# Shaping an antibody to a helical patch on a DNA repair enzyme

A protein surface built from helices poses a mixed chemical problem. This site, on a DNA alkylation repair enzyme from Lactobacillaceae, combines exposed phenylalanines, small alanines and positively charged side chains. A binder has to cover the greasy parts while finding partners for the polar groups it buries.

The target sequence: MRATDKWVRRVGIMLQLGWKERTDSQYLQTAILANQGDEDFFIQKAIGWALRDYSKVNPEWVRTFVANHALSALAQREGCKYL

The starting antibody Fv: VH: EVQLVQSGAEVKKPGASVKVSCKASGYTSTGFYMYWVRQAPGQGLEWIGEIDSDDGKTNFNEKFKSRATLTVDTSTSTAYLELSSLRSEDTAVYYCARGDYFDYWGQGTLVTVSS VL: DIQMTQSPSSLSASVGDRVTITCKASQNVLTPLAWFQQKPGKAPKGLIRSISTLMSGVPSRFSGSGSGTDFTLTISSLQPEDFATYYCQQVLQPPLTFGQGTKVEIK

Computed backbone of the complex, before any changes:
Amino acid sequence: MRATDKWVRRVGIMLQLGWKERTDSQYLQTAILANQGDEDFFIQKAIGWALRDYSKVNPEWVRTFVANHALSALAQREGCKYL
Amino acid sequence: EVQLVQSGAEVKKPGASVKVSCKASGYTSTGFYMYWVRQAPGQGLEWIGEIDSDDGKTNFNEKFKSRATLTVDTSTSTAYLELSSLRSEDTAVYYCARGDYFDYWGQGTLVTVSS
Amino acid sequence: DIQMTQSPSSLSASVGDRVTITCKASQNVLTPLAWFQQKPGKAPKGLIRSISTLMSGVPSRFSGSGSGTDFTLTISSLQPEDFATYYCQQVLQPPLTFGQGTKVEIK
Repeated sequence: MRATDKWVRRVGIMLQLGWKERTDSQYLQTAILANQGDEDFFIQKAIGWALRDYSKVNPEWVRTFVANHALSALAQREGCKYL
Repeated sequence: EVQLVQSGAEVKKPGASVKVSCKASGYTSTGFYMYWVRQAPGQGLEWIGEIDSDDGKTNFNEKFKSRATLTVDTSTSTAYLELSSLRSEDTAVYYCARGDYFDYWGQGTLVTVSS
Repeated sequence: DIQMTQSPSSLSASVGDRVTITCKASQNVLTPLAWFQQKPGKAPKGLIRSISTLMSGVPSRFSGSGSGTDFTLTISSLQPEDFATYYCQQVLQPPLTFGQGTKVEIK
């Protein structure tokens, strides 16, 4: 069930931090797209961090994801730091 | 709407320090980056650095890293740029800015460094 | 660091002219690219965000285009209030660098 509380949604976006190859990319995509339009600084930072973390093991997925979705400048900056 | 109001003009001697304030007014979120930019007379815009208002982490243009300090006082909604060891080439208008695409700018603070 | 290079550094134009300013990045900046207008004695004012999106209150004669490393600001019909200096900026990777500026002067 989706939470409307920003803090709970932020935790949901970052849930898989450090999971490396065990990351569920479908869950990651769903969590990001559900919050993509939120102008909140902390939500966009969380999106960026989740993408950055996953890019360490699957950079092409992240490049493709960023290319195919309208992400905020903050999310792109934080998520693409190592690409 | 967010407005950024900066402290007044400063005249300094070489070797001194200056501290420019930037106070935010209007309804604002609890998290943001504050950016600092300067412009020497007749010159272009030069990014100095930024501070994350939440955790205080900073990034600097390497040119300024050893001499610049950025702080935020959330209780007063005021950001500060301190630049030490001033030289004549530091004479410029200093701006604070905010927003993902630098949407909001302060009015600028002229800092003049002369002997 | 990503360098942003604008051309031309200045140009002269008449009211009604179409003006094109280019900005070239030393590496791919994705979509975090902005354009600003600055008049003497004033702070810069945002025109375009994310390559091509007009900021609030900006007239439709301004447009942005490009991708990757090559970007363009176009003023379709120059008005008297458009004589100013224009800057591009990448906001992807610190340092968040500006182009050197393009001064648009009356002919």

All structures and binding effects described here come from computation alone. H: and L: mark the antibody's heavy and light chains, each numbered sequentially, and residues without a prefix belong to the target.

In the starting model, H:Tyr33 lay against Phe41, Leu74 and Arg77, while H:Glu50 and H:Asp52 formed salt bridges with Arg77 and Lys45, respectively. The light chain met the helix carrying Ala73 and Gln76. A script chose the replacements, and each candidate was compared with the working design, the best one so far.

## H:phenylalanine 32 to tyrosine, H:asparagine 59 to glutamine, L:leucine 92 to aspartate

This candidate ranked far worse and was set aside. H:Phe32 and H:Asn59 had only grazed Phe41 and Arg77, while L:Leu92, in CDR-L3, had rested against Gln76. The variant could not be placed reliably on the target. Trading a nonpolar contact for a charge may have been costly, but the replacements were not tested separately.

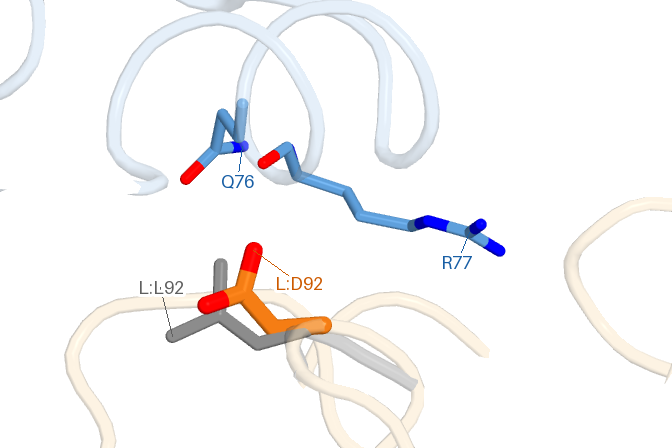
L:leucine 92 to aspartate near Gln76 and Arg77, with the old side chain gray, the new one orange and target residues blue. Each close-up shows one of several predicted models, with close polar atoms joined by dashes; a bond that most other predictions lack is treated as absent in the text.

## L:proline 32 to alanine

With alanine at this CDR-L1 position, the modelled interface improved, and the candidate became the working design. Proline had pressed against Ala73 and Gln76, whereas alanine only brushed Gln76. Meanwhile H:Asp100, in CDR-H3, settled against Ser72 and Ala73 and hydrogen bonded to the Ala73 backbone. Removing the rigid ring plausibly let the heavy-chain loop reach the helix.

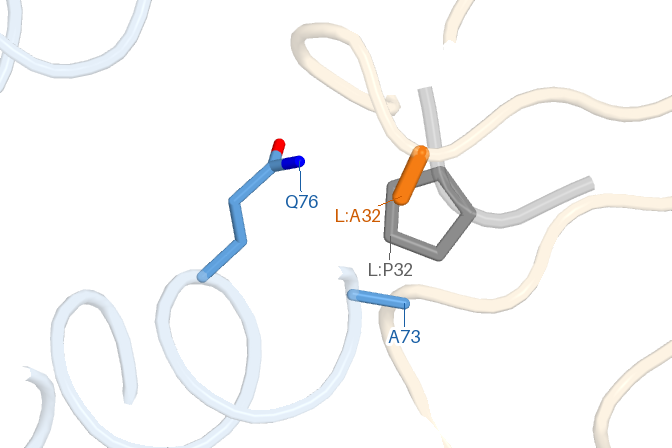
L:proline 32 to alanine beside Ala73 and Gln76.

## H:asparagine 59 to lysine, H:tyrosine 101 to isoleucine, L:leucine 30 to alanine

Together these were predicted to be very harmful, and none was kept. H:Tyr101 had covered Ala73, L:Leu30 had contacted Val66 and Cys80, and H:Asn59 had sat at the edge of Arg77. No dependable binding geometry emerged afterwards. Shrinking two contact residues could explain that, as could placing a lysine near an arginine.

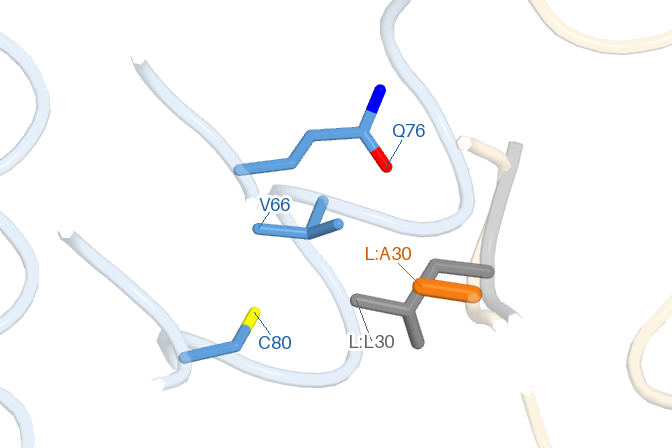
L:leucine 30 to alanine, with Val66, Gln76 and Cys80.

## L:valine 91 to tyrosine

Tyrosine here was expected to hurt badly, so valine stayed. From CDR-L3, valine had leaned on Ala73, but the tyrosine variant had no trustworthy placement. A small target side chain lets a binder approach closely, and there was probably too little room for a rigid aromatic ring.

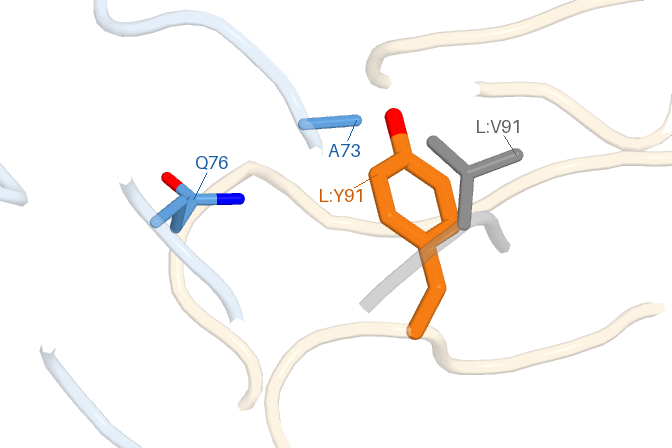
L:valine 91 to tyrosine near Ala73 and Gln76.

## H:glycine 31 to leucine

The leucine candidate ranked worse and was dropped. Glycine, in CDR-H1, had skimmed Phe41 and Phe42, yet the larger leucine made no consistent target contact. H:Thr30 gained contact with Asp40 and H:Phe32 with Phe41, which suggests that the loop shifted. Glycine may have allowed a backbone shape that leucine disfavors.

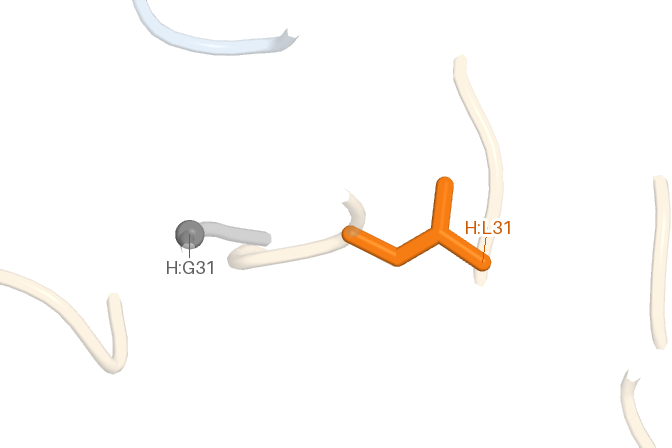
H:glycine 31 to leucine, with no target residue close enough to draw.

## H:phenylalanine 32 to tyrosine, H:tyrosine 33 to isoleucine, L:proline 94 to leucine

This combination was predicted to be helpful, and all three replacements entered the working design. H:Tyr32 grazed Phe41 as phenylalanine had, and L:Leu94 took over proline's contact with Arg77. H:Ile33 kept Phe41, a natural partner for a branched hydrocarbon, but gave up tyrosine's contacts with Leu74 and Arg77, including the hydrogen bond to Arg77. H:Lys57 also came near the like-charged Lys81. These contacts do not explain the gain, and no single replacement can be credited.

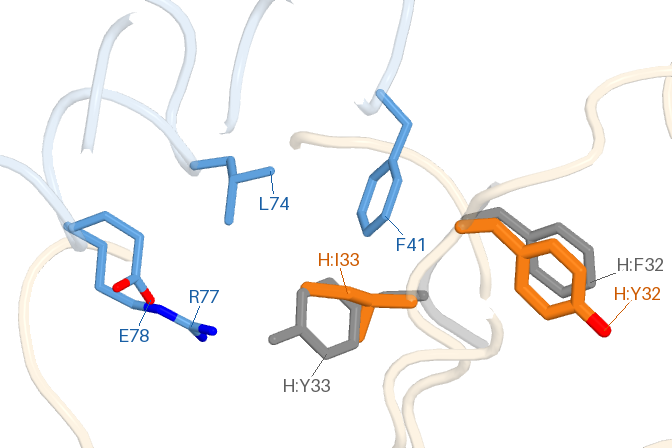
H:tyrosine 33 to isoleucine and H:phenylalanine 32 to tyrosine, with Phe41, Leu74, Arg77 and Glu78.

## H:tyrosine 32 to aspartate

The modelled interface deteriorated with aspartate, and tyrosine was retained. Either side chain made only glancing contact with Phe41, and a new salt bridge between H:Asp55 and Lys45 did not rescue the candidate. An aromatic ring may suit this nonpolar neighborhood better than a carboxylate, or may support the loop itself.

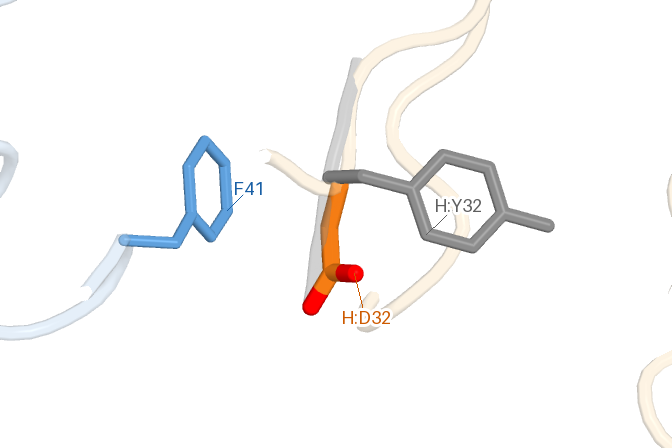
H:tyrosine 32 to aspartate beside Phe41.

## H:glycine 31 to tryptophan, H:isoleucine 33 to tyrosine, L:leucine 30 to tryptophan

The candidate carrying these aromatics ranked much worse and was discarded. L:Trp30 extended leucine's footprint on Val66 and Ala67 to Arg63, Cys80 and Leu83. H:Trp31 merely brushed Phe41, and H:Tyr33 lay against Arg77 instead of Phe41. Elsewhere, H:Tyr32 and H:Tyr101 gained hydrogen bonds to the backbone of Glu39 and Leu71, respectively. The added bulk may have disturbed the fit around Phe41, and broader contact was no guarantee of a better design.

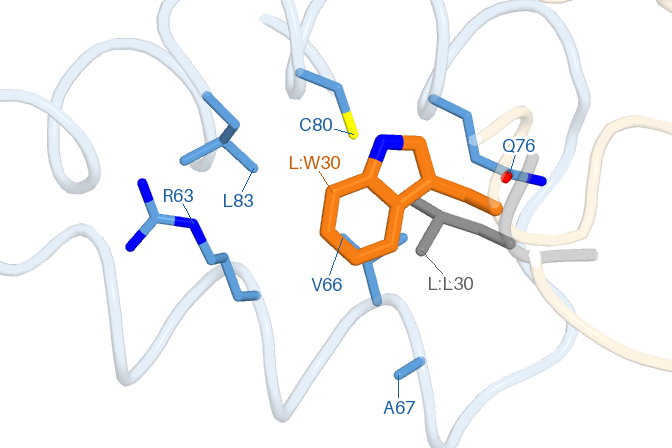
L:leucine 30 to tryptophan among Arg63, Val66, Ala67, Gln76, Cys80 and Leu83.

## L:threonine 31 to asparagine, L:alanine 32 to histidine

This pair was expected to hurt severely and was not adopted. L:Thr31 had hydrogen bonded to Gln76 through both backbone and side chain, but asparagine had no lasting contact. L:His32 replaced alanine's backbone bond to Gln76 with a side-chain bond and moved against Ala73. H:Asp100 lost its contact with Ser72 and its bonds to the backbone of Ala73 and Leu74. As proline may have done earlier, histidine seems to have crowded it out, although asparagine could share the blame.

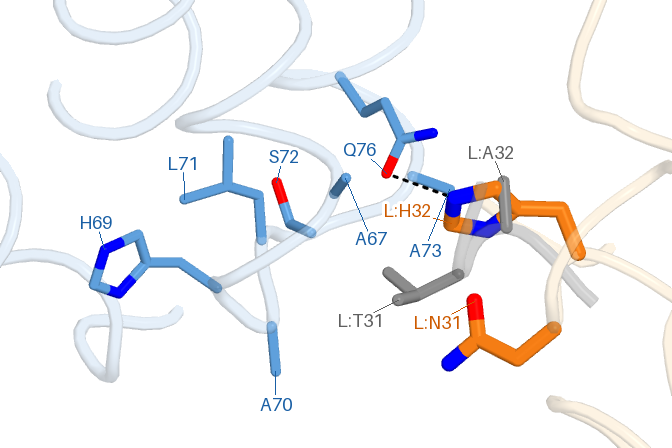
L:alanine 32 to histidine and L:threonine 31 to asparagine, with Ala67, His69 through Ala73, and Gln76.

## L:valine 91 to leucine

Leucine ranked better and joined the working design. It contacted Ala73, just as valine had, so the difference presumably lay in the fit. Slightly longer than valine and more adaptable than tyrosine, leucine may have filled the available space without overfilling it.

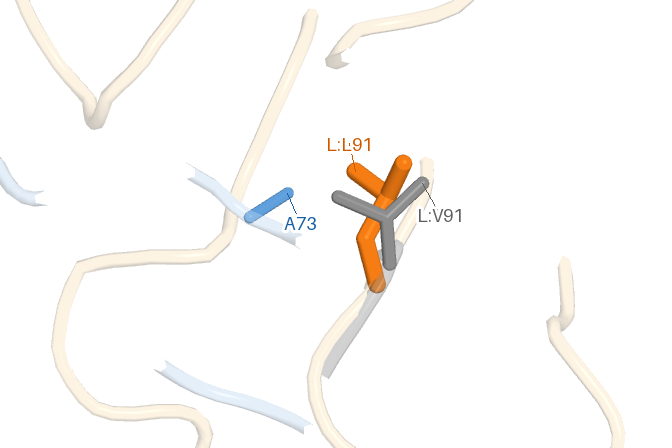
L:valine 91 to leucine next to Ala73.

## H:aspartate 103 to glutamate

This replacement was predicted to be harmless but brought no gain, so aspartate remained. Neither residue at this CDR-H3 position engaged the target consistently, and the extra methylene left the charge unchanged.

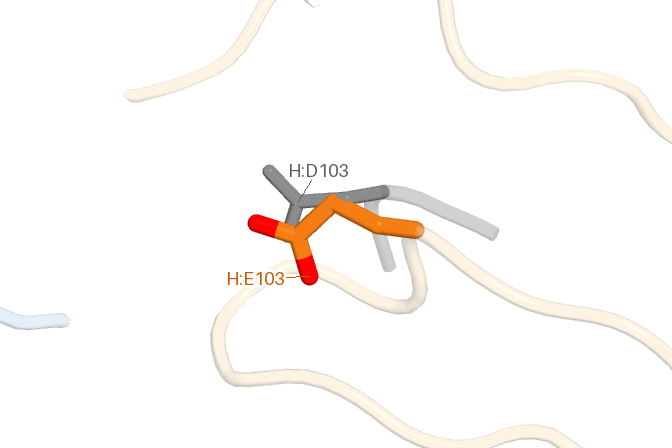
H:aspartate 103 to glutamate, with no target residue within drawing range.

## L:threonine 31 to leucine

The ranking hardly moved with leucine, and the working design kept threonine. The side-chain hydrogen bond to Gln76 disappeared, while the one from the binder's backbone survived. Threonine's hydroxyl therefore appeared dispensable.

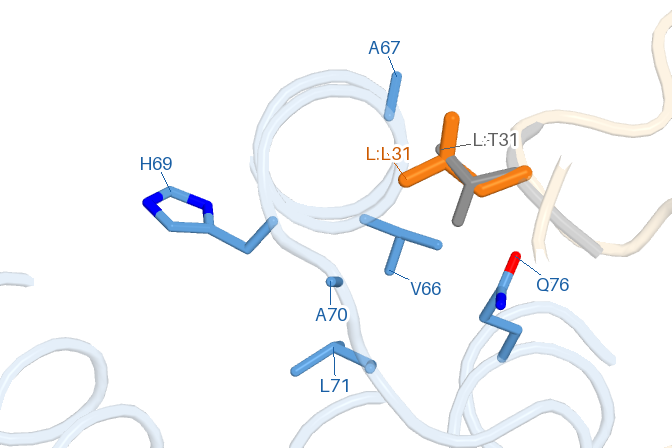
L:threonine 31 to leucine near Val66, Ala67, His69, Ala70, Leu71 and Gln76.

## H:aspartate 100 to tryptophan

With tryptophan, the modelled interface deteriorated sharply, and the candidate was rejected. Aspartate had nestled against Ser72 and Ala73, hydrogen bonding to the backbone of Ala73 and Leu74. The variant found no convincing position on the target. Backbone NH groups at the start of a helix lack partners within it, so a compact carboxylate suits them well. Tryptophan cannot accept those bonds and was probably too large besides.

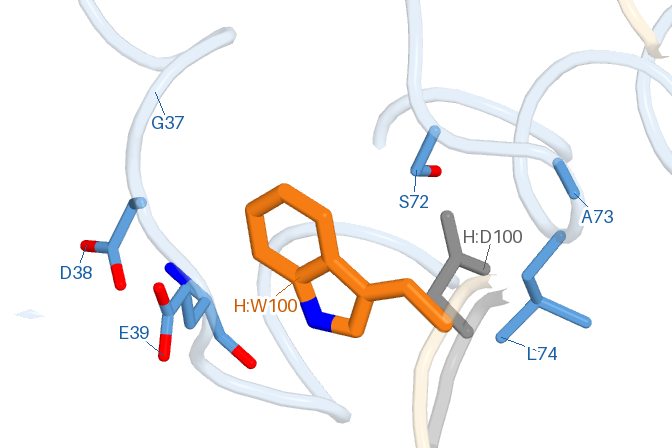
H:aspartate 100 to tryptophan, with Gly37, Asp38, Glu39, Ser72, Ala73 and Leu74.

## L:threonine 31 to histidine, L:glutamine 93 to arginine

These replacements were expected to help, and both were carried forward. L:His31 kept the backbone bond to Gln76 and lost threonine's side-chain bond. It also lay against Ala67, His69 and Ala70 and hydrogen bonded to the backbone of Val66 and Ala67. Where glutamine had made no stable contact, L:Arg93 bonded to the backbone of Cys80 and Leu83. Both side chains can donate hydrogen bonds to the carbonyls left free where helices end, which may explain their joint benefit. The H:Asp55 salt bridge to Lys45 also appeared, though it had accompanied poorer candidates too.

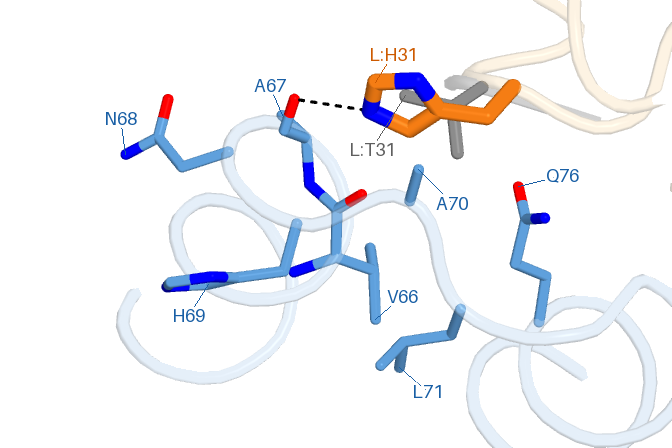
L:threonine 31 to histidine alongside Val66 through Leu71 and Gln76.

## H:isoleucine 33 to aspartate, L:histidine 31 to threonine, L:leucine 96 to phenylalanine

This set ranked far below the working design, which stood unchanged. H:Ile33 had covered part of Phe41, L:His31 had engaged the stretch from Val66 to Ala70, and L:Leu96 had lightly touched Arg77. The variant could not be positioned with confidence. Threonine had been tolerated in earlier designs, so the charge beside Phe41 or the added bulk near Arg77 seem likelier causes, though neither was isolated.

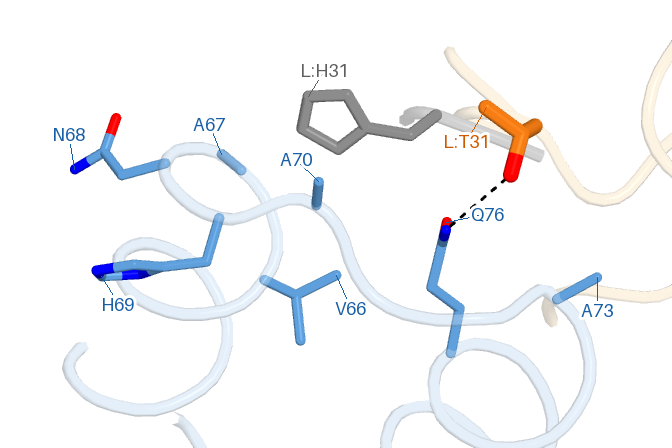
L:histidine 31 to threonine, with Val66 through Ala70, Ala73 and Gln76.

## L:serine 52 to threonine

Threonine was predicted to be neutral, and serine was left in place. This CDR-L2 position had no persistent target contact with either residue, so the added methyl group apparently had little to act on.

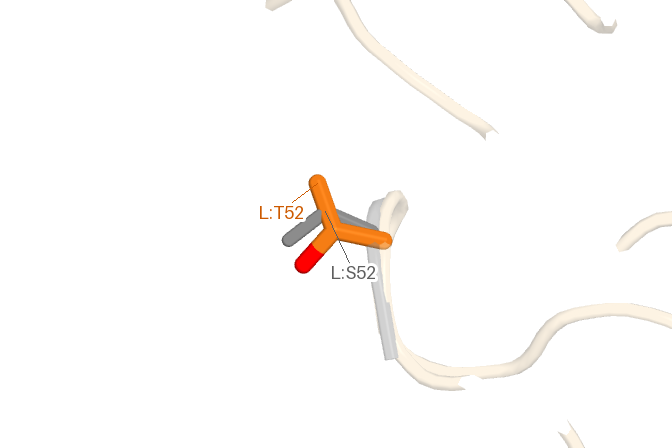
L:serine 52 to threonine, with no target residue near enough to show.

## What this target wants from a binder

The best design overall was the candidate that introduced L:His31 and L:Arg93, and it also carried H:Tyr32, H:Ile33, L:Ala32, L:Leu91 and L:Leu94. It ranked far better than the start, with a confidently predicted interface.

Its sequence: VH: EVQLVQSGAEVKKPGASVKVSCKASGYTSTGYIMYWVRQAPGQGLEWIGEIDSDDGKTNFNEKFKSRATLTVDTSTSTAYLELSSLRSEDTAVYYCARGDYFDYWGQGTLVTVSS VL: DIQMTQSPSSLSASVGDRVTITCKASQNVLHALAWFQQKPGKAPKGLIRSISTLMSGVPSRFSGSGSGTDFTLTISSLQPEDFATYYCQQLLRLPLTFGQGTKVEIK

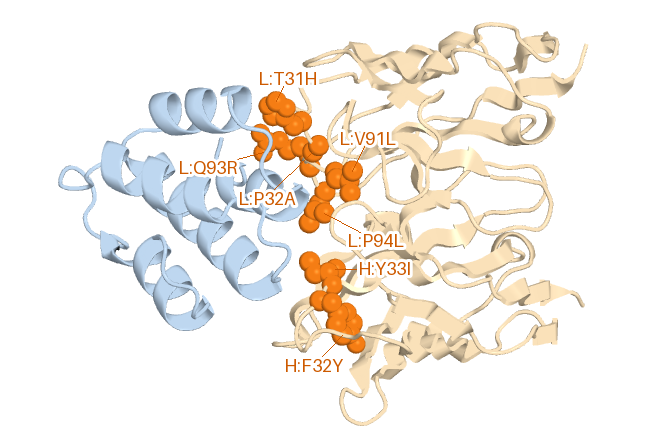
The final complex, with the target pale blue, the binder pale orange and side chains that differ from the start as orange spheres.

The predictions favored a close fit around Ala73. That meant a compact hydrogen-bond acceptor at H:Asp100 for the backbone of Ala73 and Leu74, a small neighbor at L:Ala32 and a medium aliphatic side chain at L:Leu91. H:Tyr101 and L:Leu92 completed the cover of Ala73 and Gln76. Farther out, the donors L:His31 and L:Arg93 were favored as a pair, both reaching target backbone.

Nonpolar side chains met Phe41 (H:Ile33), Val66 and Ala67 (L:Leu30), and the stem of Arg77 (L:Leu94). The acidic H:Glu50 paired with Arg77, and H:Asp52 and H:Asp55 with Lys45, although these positions were never varied.

The models argued against large aromatics at L:91 and H:100, leucine in place of H:Gly31 and aspartate at H:32. Evidence against bulk at L:32 and charge at H:33 came only from combined replacements. Conservative changes away from the interface made no appreciable predicted difference.